Q: What surface of the target does the binder cover?

A: The target is ent-copalyl diphosphate synthase from flowering plants, possibly just one domain. The binder, a 67-residue helical miniprotein, covers its largely nonpolar first helix, a lysine- and arginine-bearing stretch, and neighbouring loops and short helices. All structures and binding effects here are computed, not measured.

Q: The target sequence is: MVGDVRAMLRRMGDGEISISAYDTAWVALVKNTDGSGGPRFPSSLQWIVDNQLPDGSWGDAVTFSAHDRMINTLACVIALKSWTIYPDSCSRGLAFIRENMWRLREEEAELMPIGFEVAFPSLLDIAKALELEIPYGDPSLQEIDAKRNLKLKRIPRDVMHEVPTTLLHSLEGMPGLEWDRLLRLQCSDGSFLFSPSAFAAMQTGDDNCWVQPICGLGSDN

The starting binder is: SMTLDELIETIIEIVEEYGDEYDSEELAWIVDLEVGIEVLEEFFPIEQILPILYKIISFIKRKKREQ

Modelled complex:
């Protein structure tokens, strides 16, 4: 077993990290802090439109996974809708989601992207607030939400807020975070363990303006 | 200081102990919490730790099912 694992790690080479549509969508939601109100990373929005697949989805073009396509597509649709741009691309993405939601019940759990069960229900909450036409009552979504609640109870929140852990990679799907404490968790090299999507999701309501586009209106009802 | 083989053995033991109750993502959290980021950084780039742990655990689980 040890030798097999070592061989697998060597075949991975550099452990390539490809640009994901999911992370790009979260980065695309970041607003300028200069008072312009526009996207801080407008090239991320352009990338999203340029990388929509022929069937209207986003995700791995070579290997189809319903979970992969669903989370990447939902994130991209949220980004486009939040900025009120590219409505045809947004509509094609929504059509893919409605037509393929049933596939989530039939796909093997091992094909599920890391963080899917924690993050996807949070994206659904954002989509609902944006009034996107998604089948929120689908039974597969209730099963995902139940697994999310189980996983959230298993996360050691005290440890997560005191020391750097890989749990900081998936913050965008976690409610009730103490961002002032998390921002103090700096690695010895000065870096943070946050994923691009976690950084983008960080609440900006106080003095931090990283993630204002999602609520965009200055008042939250 | 831990070797790569010792890290792999630790991960195998965690999968054997907790693999029936926890999925691969949760097992990756357990590895992280038991080994510590400071140790894991010696083997993998910090941004790749969670993805790599997930792939190792999934590979171990698949190999055990094939036996």
């Amino acid at each position: 077993m040890v030798g097999d694992v070592r061989a697998m790690l060597r075949r991975m080479g550099d452990g390539e990290i490809s640009i994901s549509a999911y992370d790009t969508a979260w980065v695309a939601l970041v607003k300028n802090t200069d008072g312009s109100g526009g996207p801080r990373f407008p090239s991320s929005l352009q990338w999203i439109v340029d990388n929509q697949l022929p069937d209207g989805s986003w995700g791995d073009a070579v290997t189809f996974s319903a979970h992969d396509r669903m989370i990447n597509t939902l994130a991209c649709v949220i980004a486009l809708k939040s900025w009120t741009i590219y409505p045809d691309s947004c509509s094609r993405g929504l059509a893919f989601i409605r037509e393929n939601m049933w596939r989530l019940r039939e796909e093997e759990a091992e094909l599920m992207p890391i963080g899917f069960e924690v993050a996807f229900p949070s994206l659904l909450d954002i989509a609902k607030a944006l009034e996107l036409e998604i089948p929120y009552g689908d039974p597969s979504l209730q099963e995902i939400d139940a697994k999310r609640n189980l996983k959230l109870k298993r996360i050691p929140r005290d440890v997560m807020h005191e020391v750097p852990t890989t749990l900081l990679h998936s913050l965008e799907g976690m409610p009730g975070l103490e961002w002032d404490r998390l921002l103090r968790l700096q690695c010895s090299d000065g870096s943070f363990l946050f994923s691009p999507s976690a950084f983008a999701a960080m609440q900006t309501g106080d003095d931090n303006c990283w993630v204002q586009p999602i609520c965009g209106l200055g008042s939250d009802n | 200081s831990m070797t790569l083989d010792e890290l792999i053995e630790t991960i195998i033991e965690i999968v054997e102990e907790y693999g029936d109750e926890y999925d691969s993502e949760e097992l990756a959290w357990i590895v992280d919490l038991e080994v510590g980021i400071e140790v894991l950084e010696e083997f993998f780039p910090i941004e790749q730790i969670l993805p790599i742990l997930y792939k190792i655990i999934s590979f171990i689980k698949r190999k055990k099912r094939e036996q």

What do the binder mutations F44D and I60V do together?

A: Binder F44, in a loop, grazes target L9, while I60 in helix 4 rests on target V5. The design ranks about the same, so the start remains the baseline. D44 finds no lasting partner and V60 only brushes M1 and V5, suggesting that the original contacts contribute little.

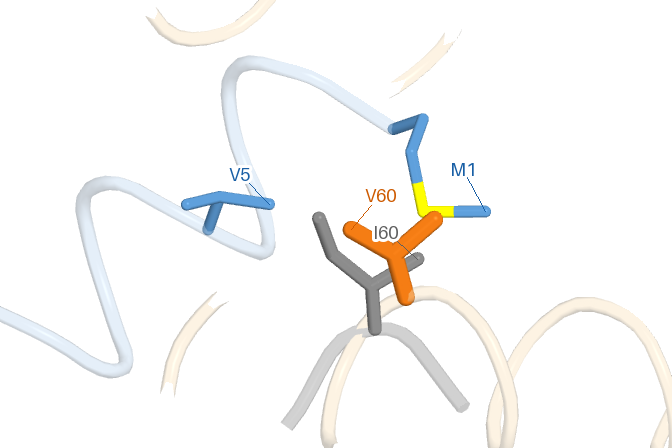
Binder I60V near target M1 and V5, with the old side chain gray, the new one orange and target residues blue. These views use one predicted model apiece and draw its polar contacts as dashes; a bond that most other predictions lack is treated as absent in the text.

Q: What about I37F with E42R?

A: Both are in helix 3, where I37 lies against target T165 and L193 and E42 has no stable contact. Predicted affinity rises, and this becomes the baseline. F37 keeps those partners and adds P164 and T166, while R42 stays unengaged. The broader ring plausibly covers this patch better, though neither mutation is tested alone.

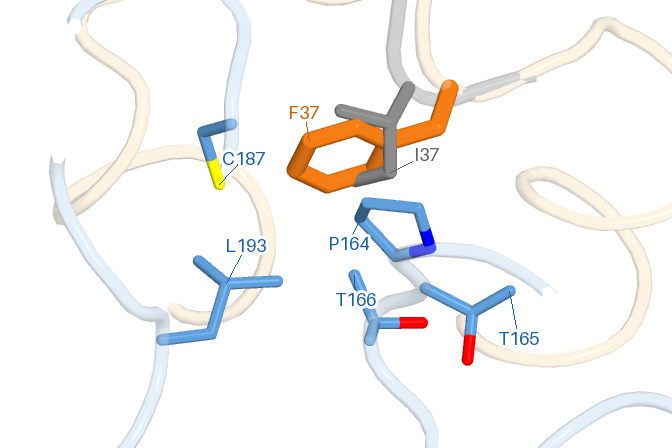
Binder I37F with target P164, T165, T166, C187 and L193.

Q: And R62K?

A: R62, in helix 4, has no steady target partner. Predicted affinity holds level, and the baseline stays. Lysine finds no partner either and preserves the charge.

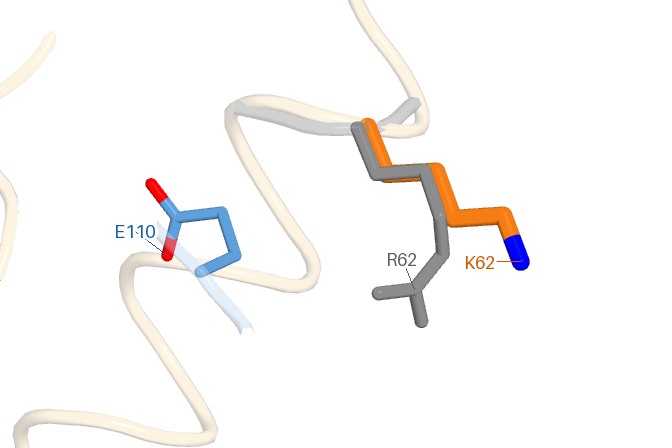
Binder R62K near target E110.

Q: How does I56W fare?

A: I56, in helix 4, sits against target V5, M8 and L9. The design ranks much like the baseline and is set aside. Tryptophan keeps these contacts and hydrogen-bonds to the V5 backbone, so there seems to be room for bulk but little reward.

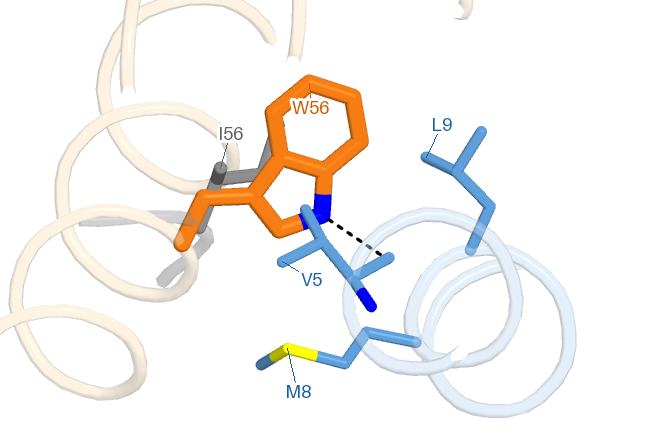
Binder I56W with target V5, M8 and L9.

Q: What happens with Y54K?

A: Y54, in helix 4, hydrogen-bonds to the backbone of target E110 and M112 and leans on I114. The design outperforms the baseline in silico and replaces it. Lysine preserves these interactions, and binder S24 gains a hydrogen bond to E110, although binder R65 loses its salt bridge there. A flexible, positive side chain probably suits the backbone carbonyls and acidic surroundings.

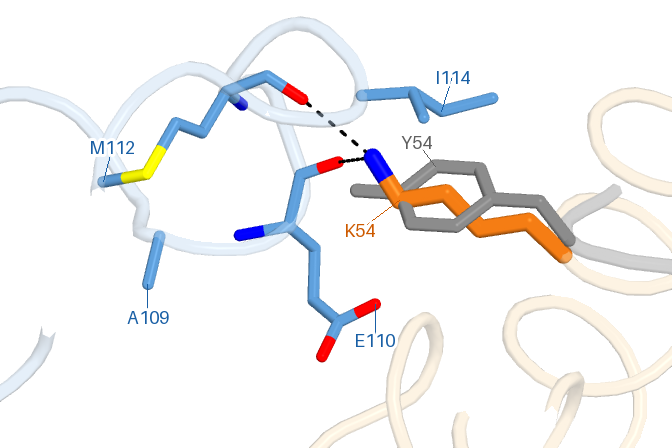
Binder Y54K with target A109, E110, M112 and I114.

Q: What does E26Y do?

A: E26, in helix 2, forms salt bridges with target K147 and R154 and lies along K151. Predicted affinity falls sharply, so E26 stays. Tyrosine touches only R154, and binder D23 also loses its bridge to K147. This basic patch appears to need a negative charge that a ring cannot supply.

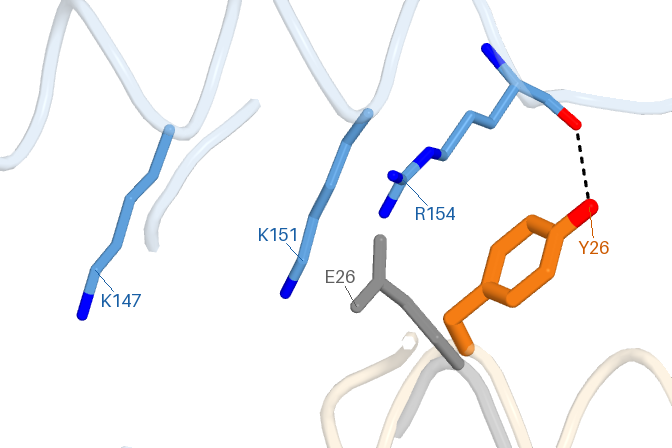
Binder E26Y with target K147, K151 and R154.

Q: And Y22Q together with S58I?

A: Loop residue Y22 rests on target R154, and S58 in helix 4 hydrogen-bonds to target E110. The design ranks far worse and is dropped. Its placement on the target is too uncertain to assign new contacts. Losing either the ring or the hydroxyl could be responsible.

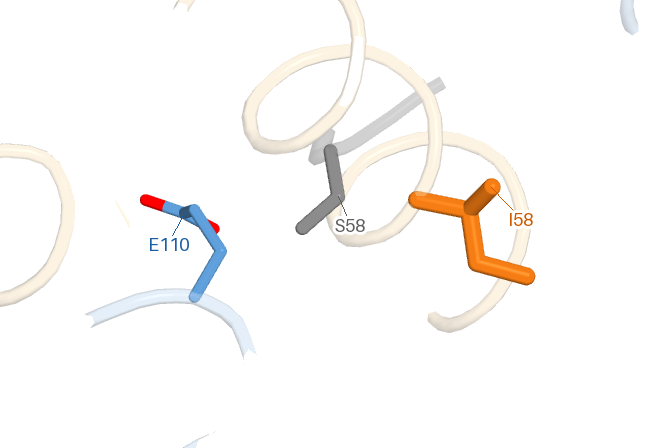
Binder S58I, overlaid on the baseline's pose, near target E110.

Q: What about L33H?

A: L33, in helix 2, nestles against target P156. The mutation is expected to hurt and is not kept. Histidine makes no lasting contact, probably because its polar ring suits this nonpolar spot poorly.

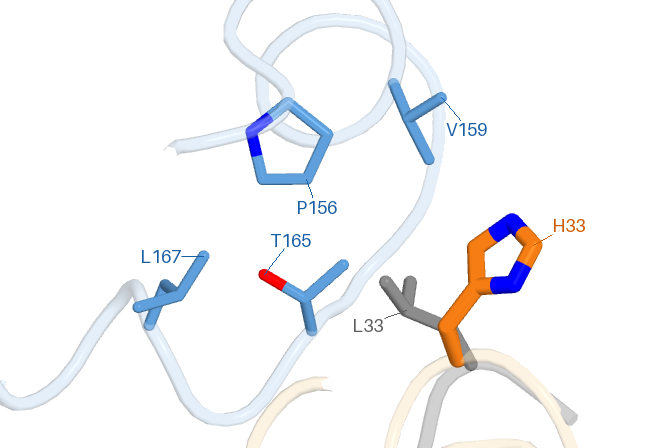
Binder L33H with target P156, V159, T165 and L167.

Q: How does D23N compare?

A: Loop residue D23 forms salt bridges with target K147 and K151, but also sits near the like-charged E117. The design underperforms badly in silico, leaving the baseline in place. Asparagine merely grazes E110 and K151, and binder E26 loses its bridge to K147. Since the shape barely changes, attraction to the lysines likely outweighs any repulsion from E117.

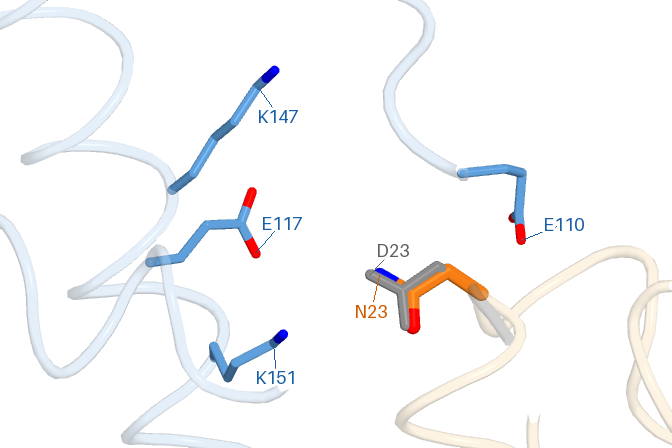
Binder D23N with target E110, E117, K147 and K151.

Q: What comes of F37W with P51F?

A: F37 covers target P164, T165, T166 and L193, and P51 in helix 4 touches target I114. Predicted affinity falls, and neither mutation is carried forward. W37 loses L193, while F51 still meets only I114. Either larger ring may fit awkwardly, but their effects cannot be separated.

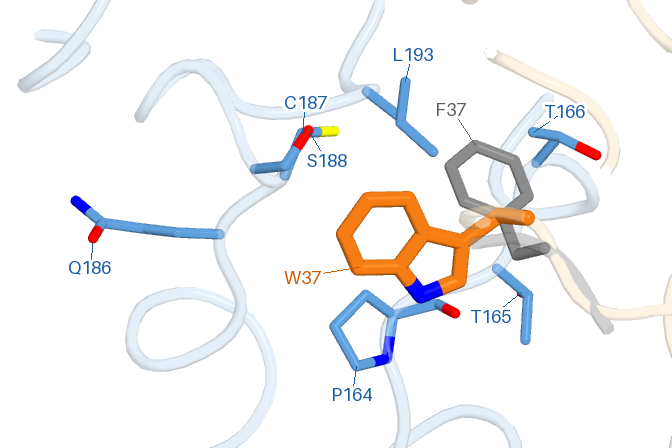
Binder F37W with target P164, T165, T166, L193 and nearby residues.

Q: And L50I?

A: L50, in helix 4, contacts target I114, T166 and H169. This design ranks far below the baseline and is discarded. Isoleucine loses H169, and elsewhere binder E41 and I46 let go of target S188 and C187. Branching next to the backbone may crowd the site or strain the helix.

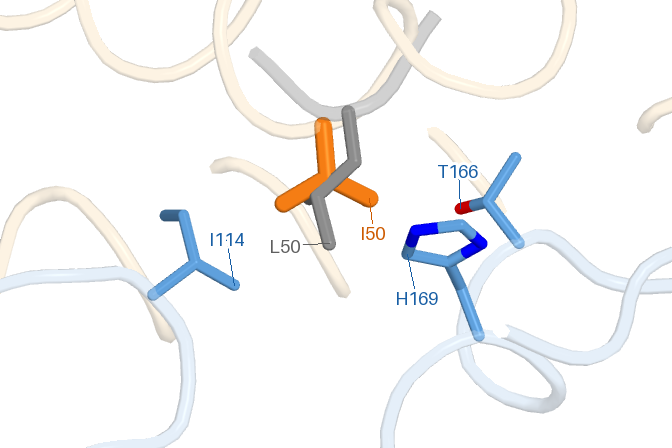
Binder L50I with target I114, T166 and H169.

Q: What does I46F change?

A: I46, in helix 4, lies against target C187 and L193. Predicted affinity is essentially unchanged, so isoleucine stays. Phenylalanine meets the same partners, suggesting that either hydrophobic shape serves.

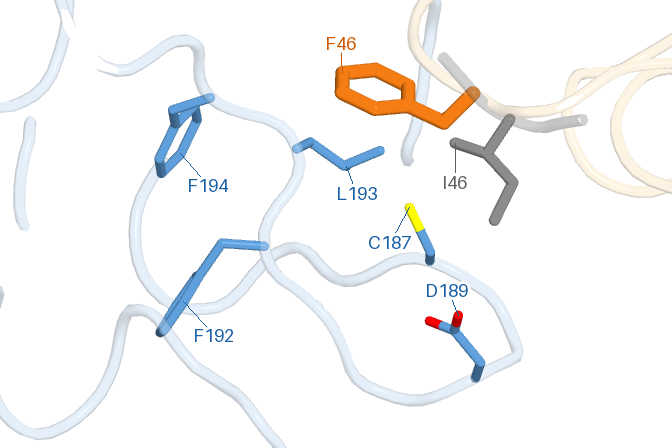
Binder I46F with target C187, F192, L193 and nearby residues.

Q: And L50A?

A: This shortens the leucine that contacts target I114, T166 and H169. The mutation is expected to help and joins the baseline. Alanine touches only I114, but binder W29 gains target R154, L33 gains V159, and F37 trades L193 for F192. The S24–E110 hydrogen bond and E26–K147 bridge disappear. A small, helix-friendly residue may let the surfaces settle together differently. Both alanine and isoleucine give up H169, so that loss alone cannot explain the isoleucine result.

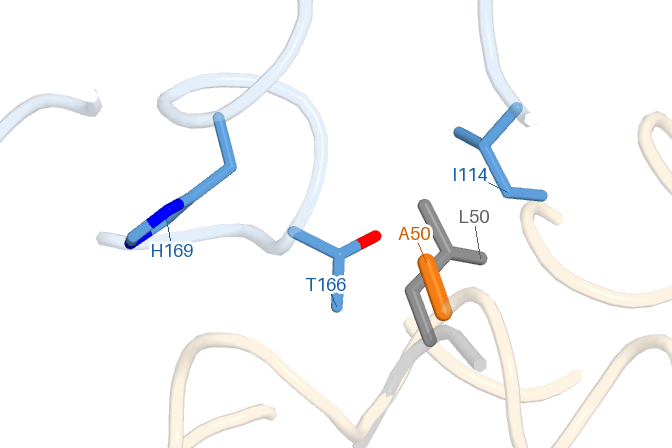
Binder L50A with target I114, T166 and H169.

Q: What about E41Q?

A: In the current baseline, E41 in helix 3 has no stable target contact. The ranking hardly moves, and the mutation is left out. Glutamine is equally unengaged, so this charge seems unimportant.

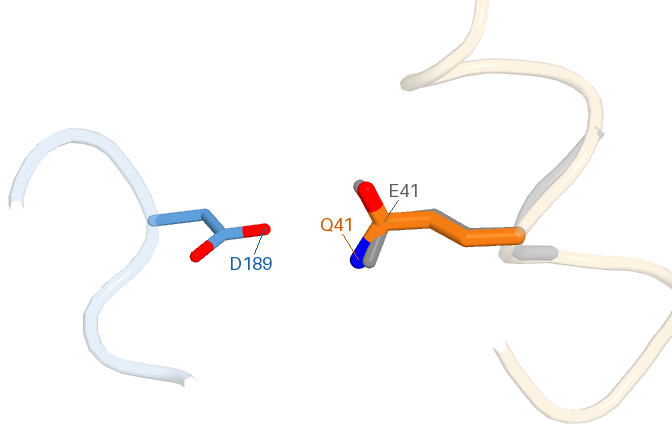
Binder E41Q near target D189.

Q: How do E9D and K64T fare together?

A: E9 in helix 1 touches target V2, and K64 in helix 4 skims target M1. The design performs on a par with the baseline in silico, and neither is adopted. D9 barely reaches V2 and T64 still skims M1, as might be expected of peripheral positions.

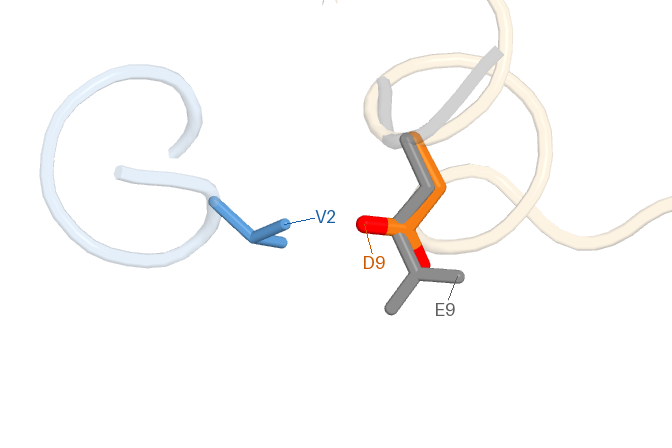
Binder E9D near target V2.

Q: Which design is best overall?

A: The one carrying I37F, E42R, L50A and Y54K. It ranks far better than the start, and its interface is predicted with confidence.

Its sequence is: SMTLDELIETIIEIVEEYGDEYDSEELAWIVDLEVGFEVLERFFPIEQIAPILKKIISFIKRKKREQ

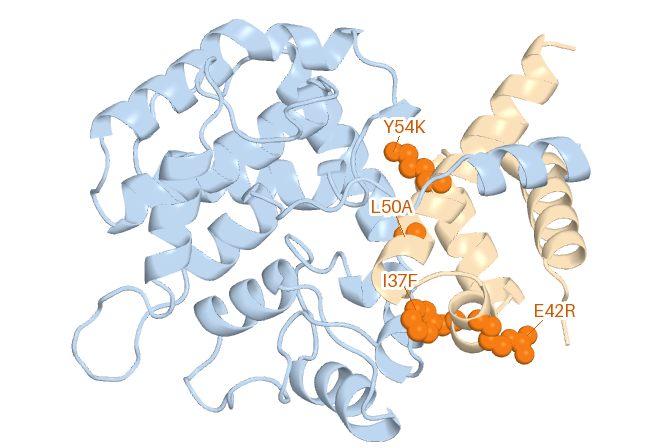
The final complex, with the target pale blue, the binder pale orange and side chains that differ from the start as orange spheres.

Q: What does this target want from a binder?

A: The predictions favor acids at binder positions 23 and 26, facing the target's K151 and R154, and lysine at 54, beside the backbone around M112. They favor nonpolar L33 against P156 and V159, small alanine at 50 against I114, and probably phenylalanine at 37 across P164 to T166.

Binder I8, I56 and F59 cover the target's first helix, W29 lies on I155 and L167, E25 pairs with K151, and D32 hydrogen-bonds to T166. Of these, only I56 is varied, so the others' importance is inferred from contacts alone.

The predictions argue against neutralizing D23 or E26, placing histidine at 33 or isoleucine at 50, and making the paired changes Y22Q with S58I or F37W with P51F. Extra bulk at 46 or 56 brings no predicted gain.